# Tuning a nanobody against a clostridial CxxC protein

The target is a CxxC motif-containing protein from Clostridia, possibly one domain of it. Its site combines a helix with neighbouring strands and a loop.

Target: MIEKKTIICIGCPKGCSIKISHDGGSIQDISGYTCKKGLEYAQNELISPKRILTSTIKIKNGDPPLLPVKTKDAISKGKIFDCMKEICKIELQAPVALGTIVKSNIGGTGVDLVATNNISVKYAQLV

Starting nanobody: DVQLVESGGGLVQPGGSLRLSCAASESISSMNILAWYRQGPGEQRELVAVILGDGLTDYADSVKGRFTISRDNAKNMVYLLMSNLRPEDTAVYYCNRGNFGPWGQGTQVTVSS

This is the structural model for those sequences.
């Protein structure tokens, strides 16, 4: 499906209004720019690859002791390192329910990191 | 079950270089995230470098300009080239698919004069 986006170029004082037609991130048309800087700005603005980041978190007293997690929405590839850096240091206490927000605004992305499974307490069997 | 086995560690002097290797038991060409981590004495494990499936790399600020992560899909290898090593780089280094357990044994790097 063709989507249209309008951005304001900040590459020069004119502040051209640039219209971009794209299909899932594939550029179909760019118009409204008056210089090469405007064209480059528009192209770079659309080349913003995103993906869901999946990982695991250590779970104290969990069965299993690892919690699968994902970002609730796609995040910029440029933010993946920051997100992985934060994830590496997280440890939670069992139990954890599916959908629990493990970390809000992971890596400064505005996207929450959420649990993708239930993790039970390891010692539930002792009862 | 993908196994990742680290090697290439050792004792080096400050300013020296090492290349760490990570051998995968399965093809890495479909692995979208591969990373090196390290854990110093009494410290938490920290992310050092990441390489994405499309070749994009990123690094911890403490190693930028000194360390280079790379991958060789044909050999199923991930590398960490470490140069201008400092005593604070002393740690056990681990290769992983983005913080997925279980972790390997790692490879010890010791930077000492």

All structures and binding changes here are computer predictions, not observations. Numbering runs sequentially along each chain, without an antibody scheme. Swapped residues belong to the binder, and the residues they touch belong to the target.

## Round 1: L52I and G101N

L52, in CDR2, rests against K77 and I80. G101, in CDR3, grazes T56 and L66. Predicted binding under these swaps is impaired, so the starting design remains the running best.

N101 meets L66, but I52 keeps only I80. Branching nearer the backbone may limit its reach.

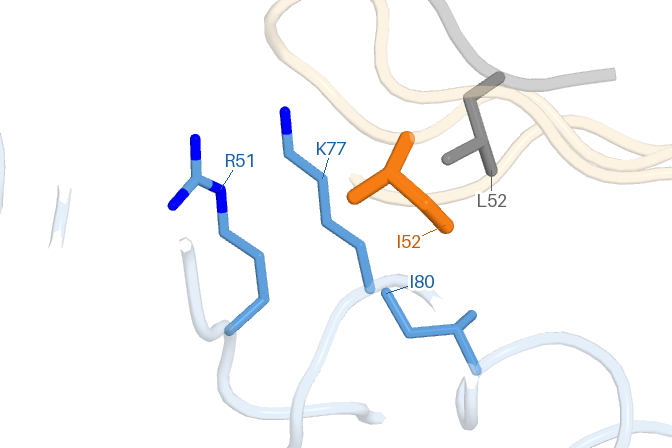
L52I beside target R51, K77 and I80, with the old side chain gray, the new orange and the target blue. Only one of the repeated predictions is pictured each time, with dashes for its possible hydrogen bonds; the text goes by what most predictions agree on, which may be fewer bonds.

## Round 2: L56F and G98I

L56, in CDR2, brushes K77, while G98, in CDR3, makes a backbone hydrogen bond to S55. The variant is predicted to bind more tightly, and becomes the running best.

F56 lies against K77 and I80. I98 bonds through its backbone to T56 and covers M84 and C88. Both probably bury more greasy surface, though their contributions cannot be separated.

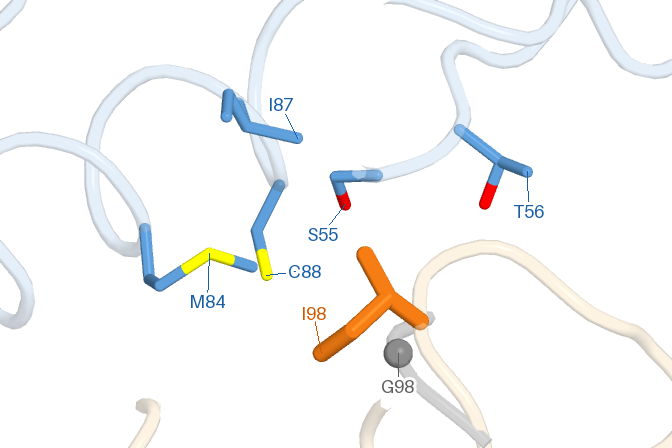
G98I near target S55, T56, M84 and C88, with the old binder laid onto the new pose.

## Round 3: M31I and T57G

Neither M31 in CDR1 nor T57 in CDR2 touches the target consistently. Introducing the pair raises predicted binding, and both swaps join the running best.

The new residues also stay clear of the target, so contacts don't explain the gain.

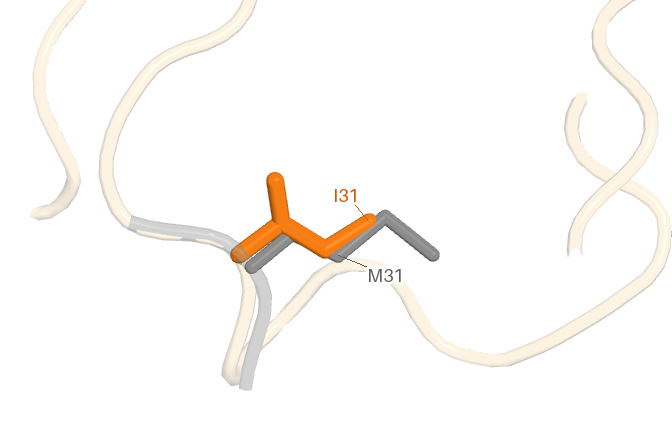
M31I, with no target residue close enough to draw.

## Round 4: N32Q and I98T

N32, in CDR1, hydrogen-bonds to T54's backbone and side chain. I98 holds T56, M84 and C88. These swaps render the modelled binder far less sticky and are dropped.

Q32 only skims T54, and T98 loses its hold. Glutamine may be too long for those bonds, and threonine too polar for the helix.

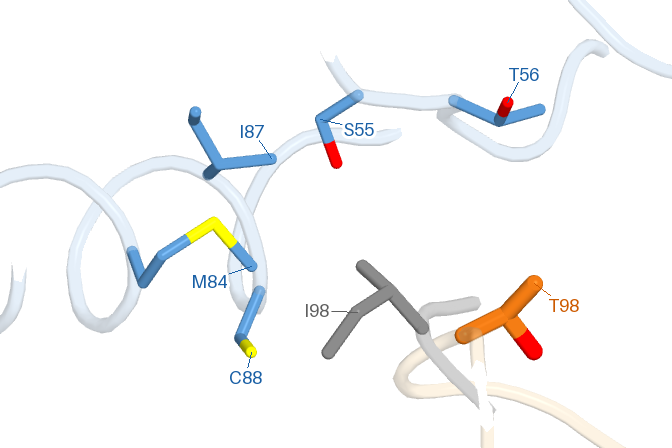
I98T near target T56, M84 and C88.

## Round 5: D58E and F100I

D58, in CDR2, leans on F81 and hydrogen-bonds to its backbone. F100, in CDR3, rests on L66. The pair seems strongly unfavorable to predicted binding and is discarded.

The variant cannot be placed reliably on the target, leaving no contacts to interpret.

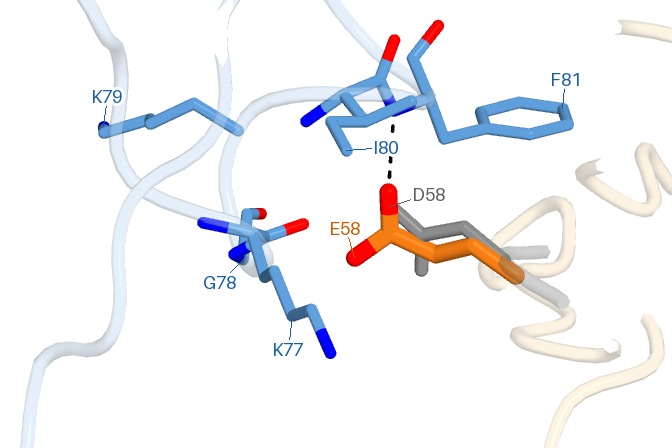
D58E near target I80 and F81.

## Round 6: F56V and N99I

F56 covers K77 and I80. N99, in CDR3, hydrogen-bonds to the T56 and I87 backbones and touches K58. Predicted binding is badly impaired, and the running best stands.

V56 retains only K77. I99 meets T56 and I57, but lacks asparagine's hydrogen-bonding amide, a likely cost.

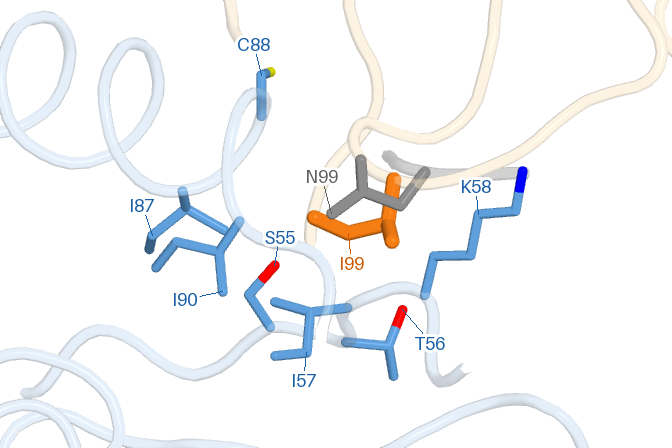
N99I near target T56, I57, K58 and I87.

## Round 7: I33V and G101D

I33, in CDR1, sits against M84, and G101 now has no lasting contact. The variant is predicted to bind about as tightly as the running best, which stays.

V33 still reaches M84, and D101 merely brushes K58. A slightly smaller hydrophobic residue apparently suffices at 33.

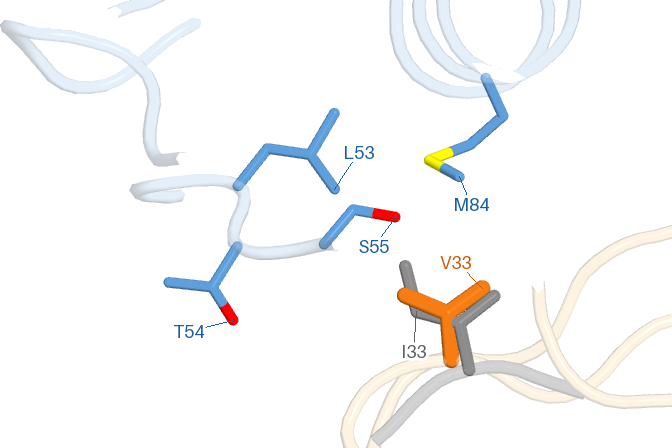
I33V near target T54 and M84.

## Round 8: F56Y and F100Y

F56 lies on K77 and I80, and F100 on L66. Adding a hydroxyl to each leaves predicted binding essentially intact, and neither swap is adopted.

Y56 keeps its partners and hydrogen-bonds to K77's backbone, while Y100 loosens from L66. The effects may cancel, or both may be small.

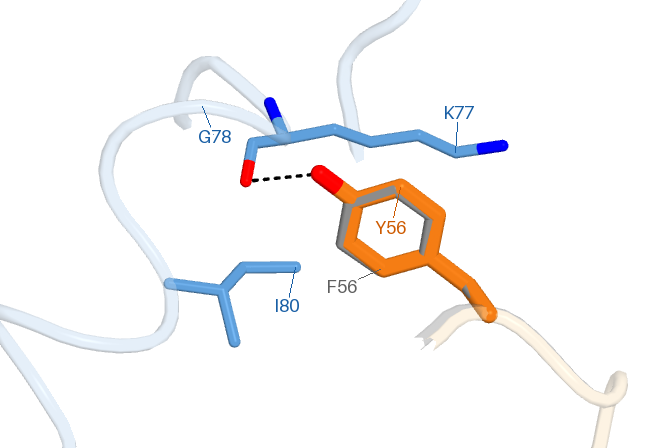
F56Y near target K77 and I80, with the old binder laid onto the new pose.

## Round 9: N32P and N99M

N32 bonds to T54, and N99 to T56 and I87. The swaps make the binder much less sticky in the model and are set aside.

P32 grazes T54, M99 settles against C88, and I98's backbone bond disappears. Hydrophobic contact seems a poor substitute for these hydrogen bonds.

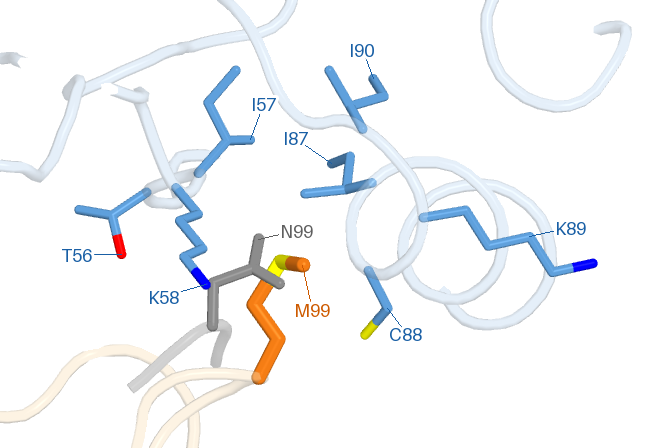
N99M near target T56, I87 and C88.

## Round 10: V50A and I98A

V50, in CDR2, touches M84, while I98 holds T56, M84 and C88. The pair appears highly unfavorable to computed binding and is not kept.

A50 just brushes F81, and A98 skims S55, T56 and M84. Shrinking both probably leaves M84 poorly covered.

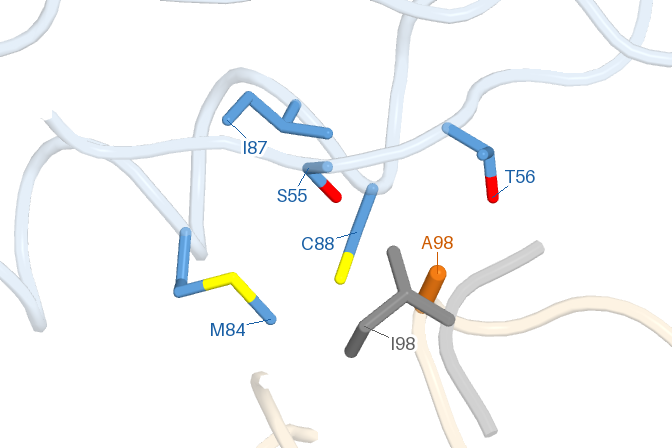
I98A near target S55, T56, M84 and C88.

## Round 11: I33G and Y59F

I33 rests on M84, and Y59, in CDR2, grazes F81. Predicted binding is impaired, so the running best is unchanged.

F59 behaves like the tyrosine, but G33 nearly loses M84, and binder residues 98 and 99 release their bonds to T56. The missing side chain at 33 is the likelier cause.

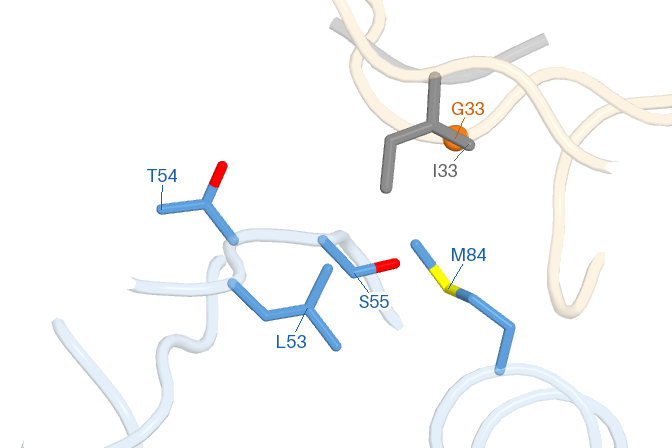
I33G near target T54 and M84.

## Round 12: L52E and Y59V

L52 now lies against R51 and I80, while Y59 brushes F81. The variant is predicted to bind far less tightly and is dropped.

V59 still grazes F81. E52 forms a salt bridge with R51 but gives up I80, so pairing charges may not repay the lost hydrophobic contact.

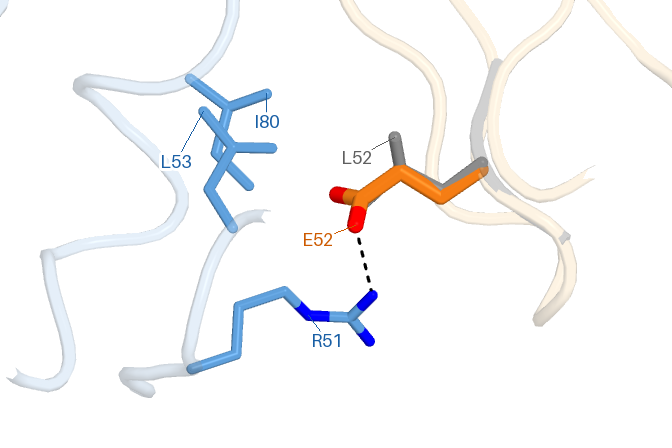
L52E near target R51 and I80.

## Round 13: I98G and N99Y

I98 and N99 both bond to T56 and together touch K58, M84, I87 and C88. Introducing these swaps sharply lowers predicted binding, and neither is kept.

G98 hardly meets S55 and T56, and Y99 leans on C88. CDR3 seems to lose its link between strand and helix.

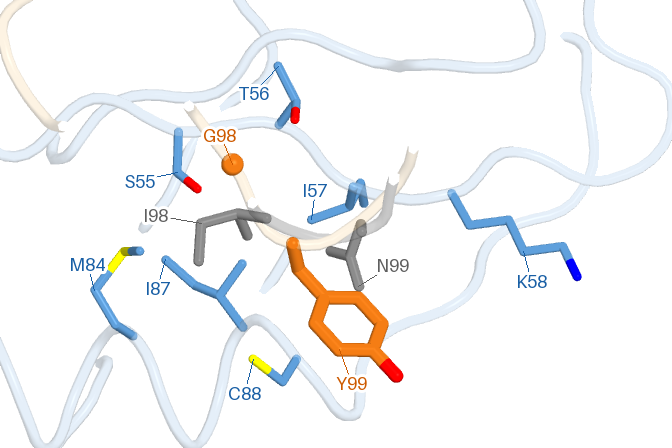
I98G and N99Y near target T56, M84, I87 and C88.

## Round 14: F56W and F100V

F56 covers K77 and I80, and F100 covers L66. These swaps render the modelled binder far less sticky, and the running best stands.

No trustworthy binding arrangement emerges. As in round 5, position 100 loses its ring, but again it does not change alone.

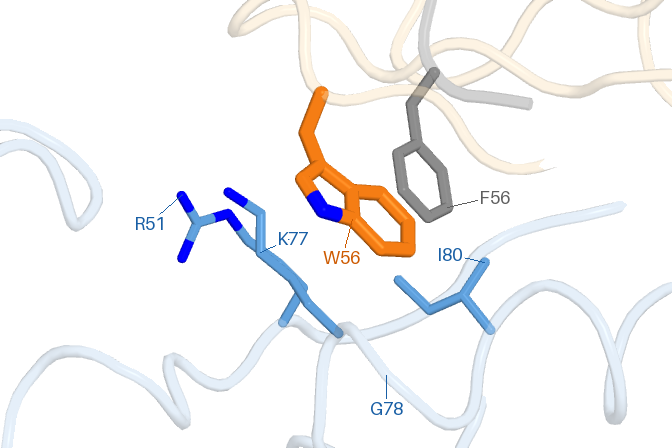
F56W near target K77 and I80.

## Round 15: D54S and Y59D

D54, in CDR2, forms a salt bridge with R51, and Y59 skims F81. The pair looks strongly unfavorable to predicted binding and is discarded.

S54 hydrogen-bonds to R51 without the charge attraction, while D59 puts a charge near hydrophobic F81. Either could be costly.

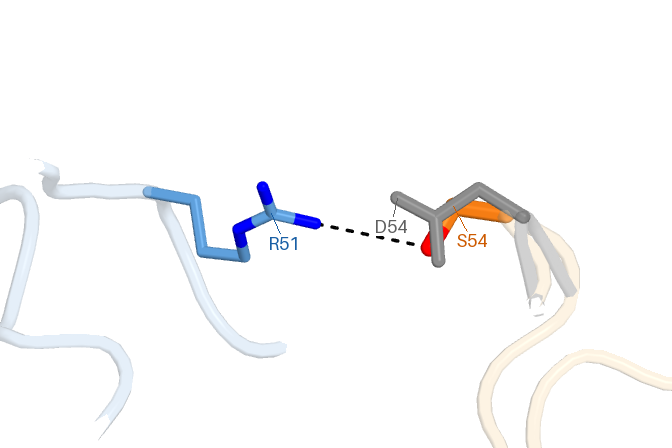
D54S beside target R51.

## Round 16: D58Y and N99I

D58 bonds to F81's backbone, and N99 to those of T56 and I87. Predicted binding is impaired, and the swaps are not adopted.

Y58 lies against I80 and F81, and I99 against T56 and L66. Both trade hydrogen bonds for greasy contact, and the binder's F56 loses its partners, which may add to the cost.

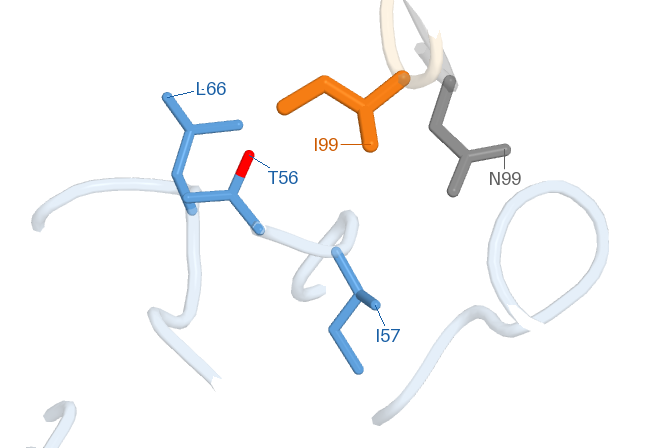
N99I near target T56, I57 and L66, with the old binder laid onto the new pose.

## Round 17: I33W and F56W

I33 touches M84, and F56 touches K77 and I80. The variant is expected to bind far less tightly and is dropped.

W56 keeps both partners. W33 reaches L53, I80 and M84 and bonds to T54's backbone. However, the binder's V50 leaves M84 and its D58 loses the bond to F81, suggesting the bulk displaces neighbours.

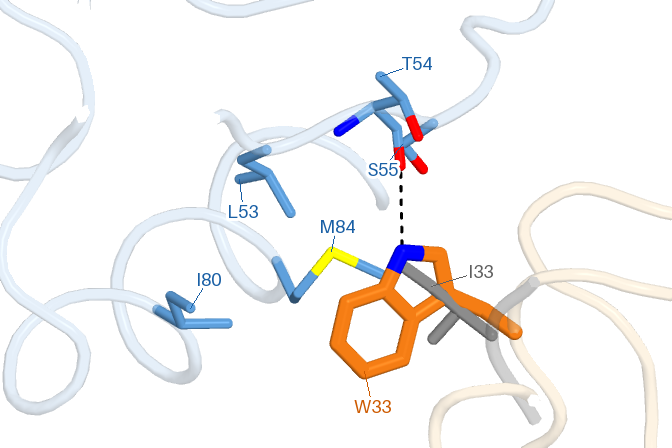
I33W near target L53, T54, I80 and M84.

## Round 18: D58E and I98R

D58 grips F81, and I98 holds T56, M84 and C88. Introducing the pair greatly lowers predicted binding, so the running best stays.

The model finds no dependable placement. Arginine plausibly suits this hydrophobic patch poorly, but D58E also appeared in round 5's unplaced variant.

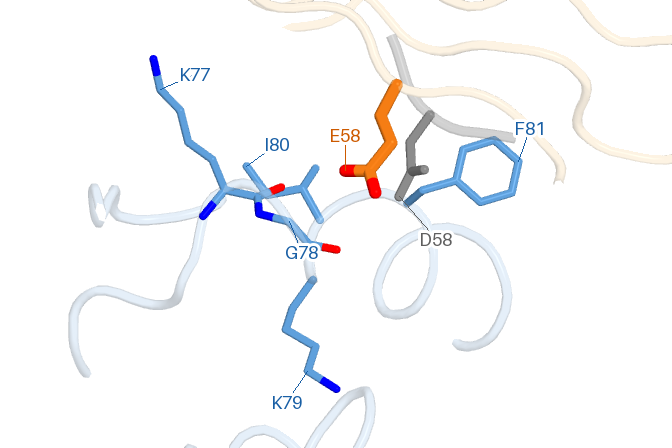
D58E near target K77, I80 and F81.

## What this target wants

The overall best is the round 3 design, carrying M31I, L56F, T57G and G98I. Its predicted binding is far better than the start's, with moderate confidence in the interface.

Final nanobody: DVQLVESGGGLVQPGGSLRLSCAASESISSINILAWYRQGPGEQRELVAVILGDGFGDYADSVKGRFTISRDNAKNMVYLLMSNLRPEDTAVYYCNRINFGPWGQGTQVTVSS

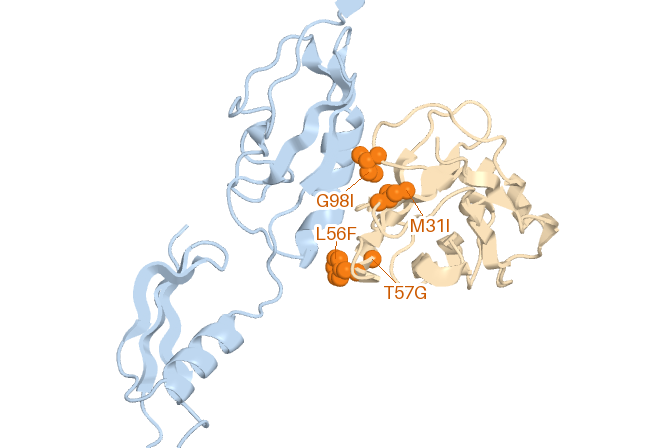
The final complex, with the target pale blue, the binder pale orange and changed side chains as orange spheres.

Swaps came in pairs, so single-position preferences are inferences. The predictions favor hydrophobic cover for the target's helix: binder I98 on M84 and C88, isoleucine or valine at 33 and V50 on M84, L52 on I80, and phenylalanine or tyrosine at 56 on K77 and I80. Framework residues L47 and A60 add cover at F81.

Around that patch, they favor short polar side chains: binder N32 for T54, N99 for the T56 and I87 backbones, D58 for the F81 backbone, and D54 for R51's charge. An aromatic ring at 100, near L66, also seems preferred.

The predictions argue against stripping down positions 33 or 98, crowding the helix with tryptophans, placing charges against hydrophobic surface, and trading the asparagines' hydrogen bonds for bulk.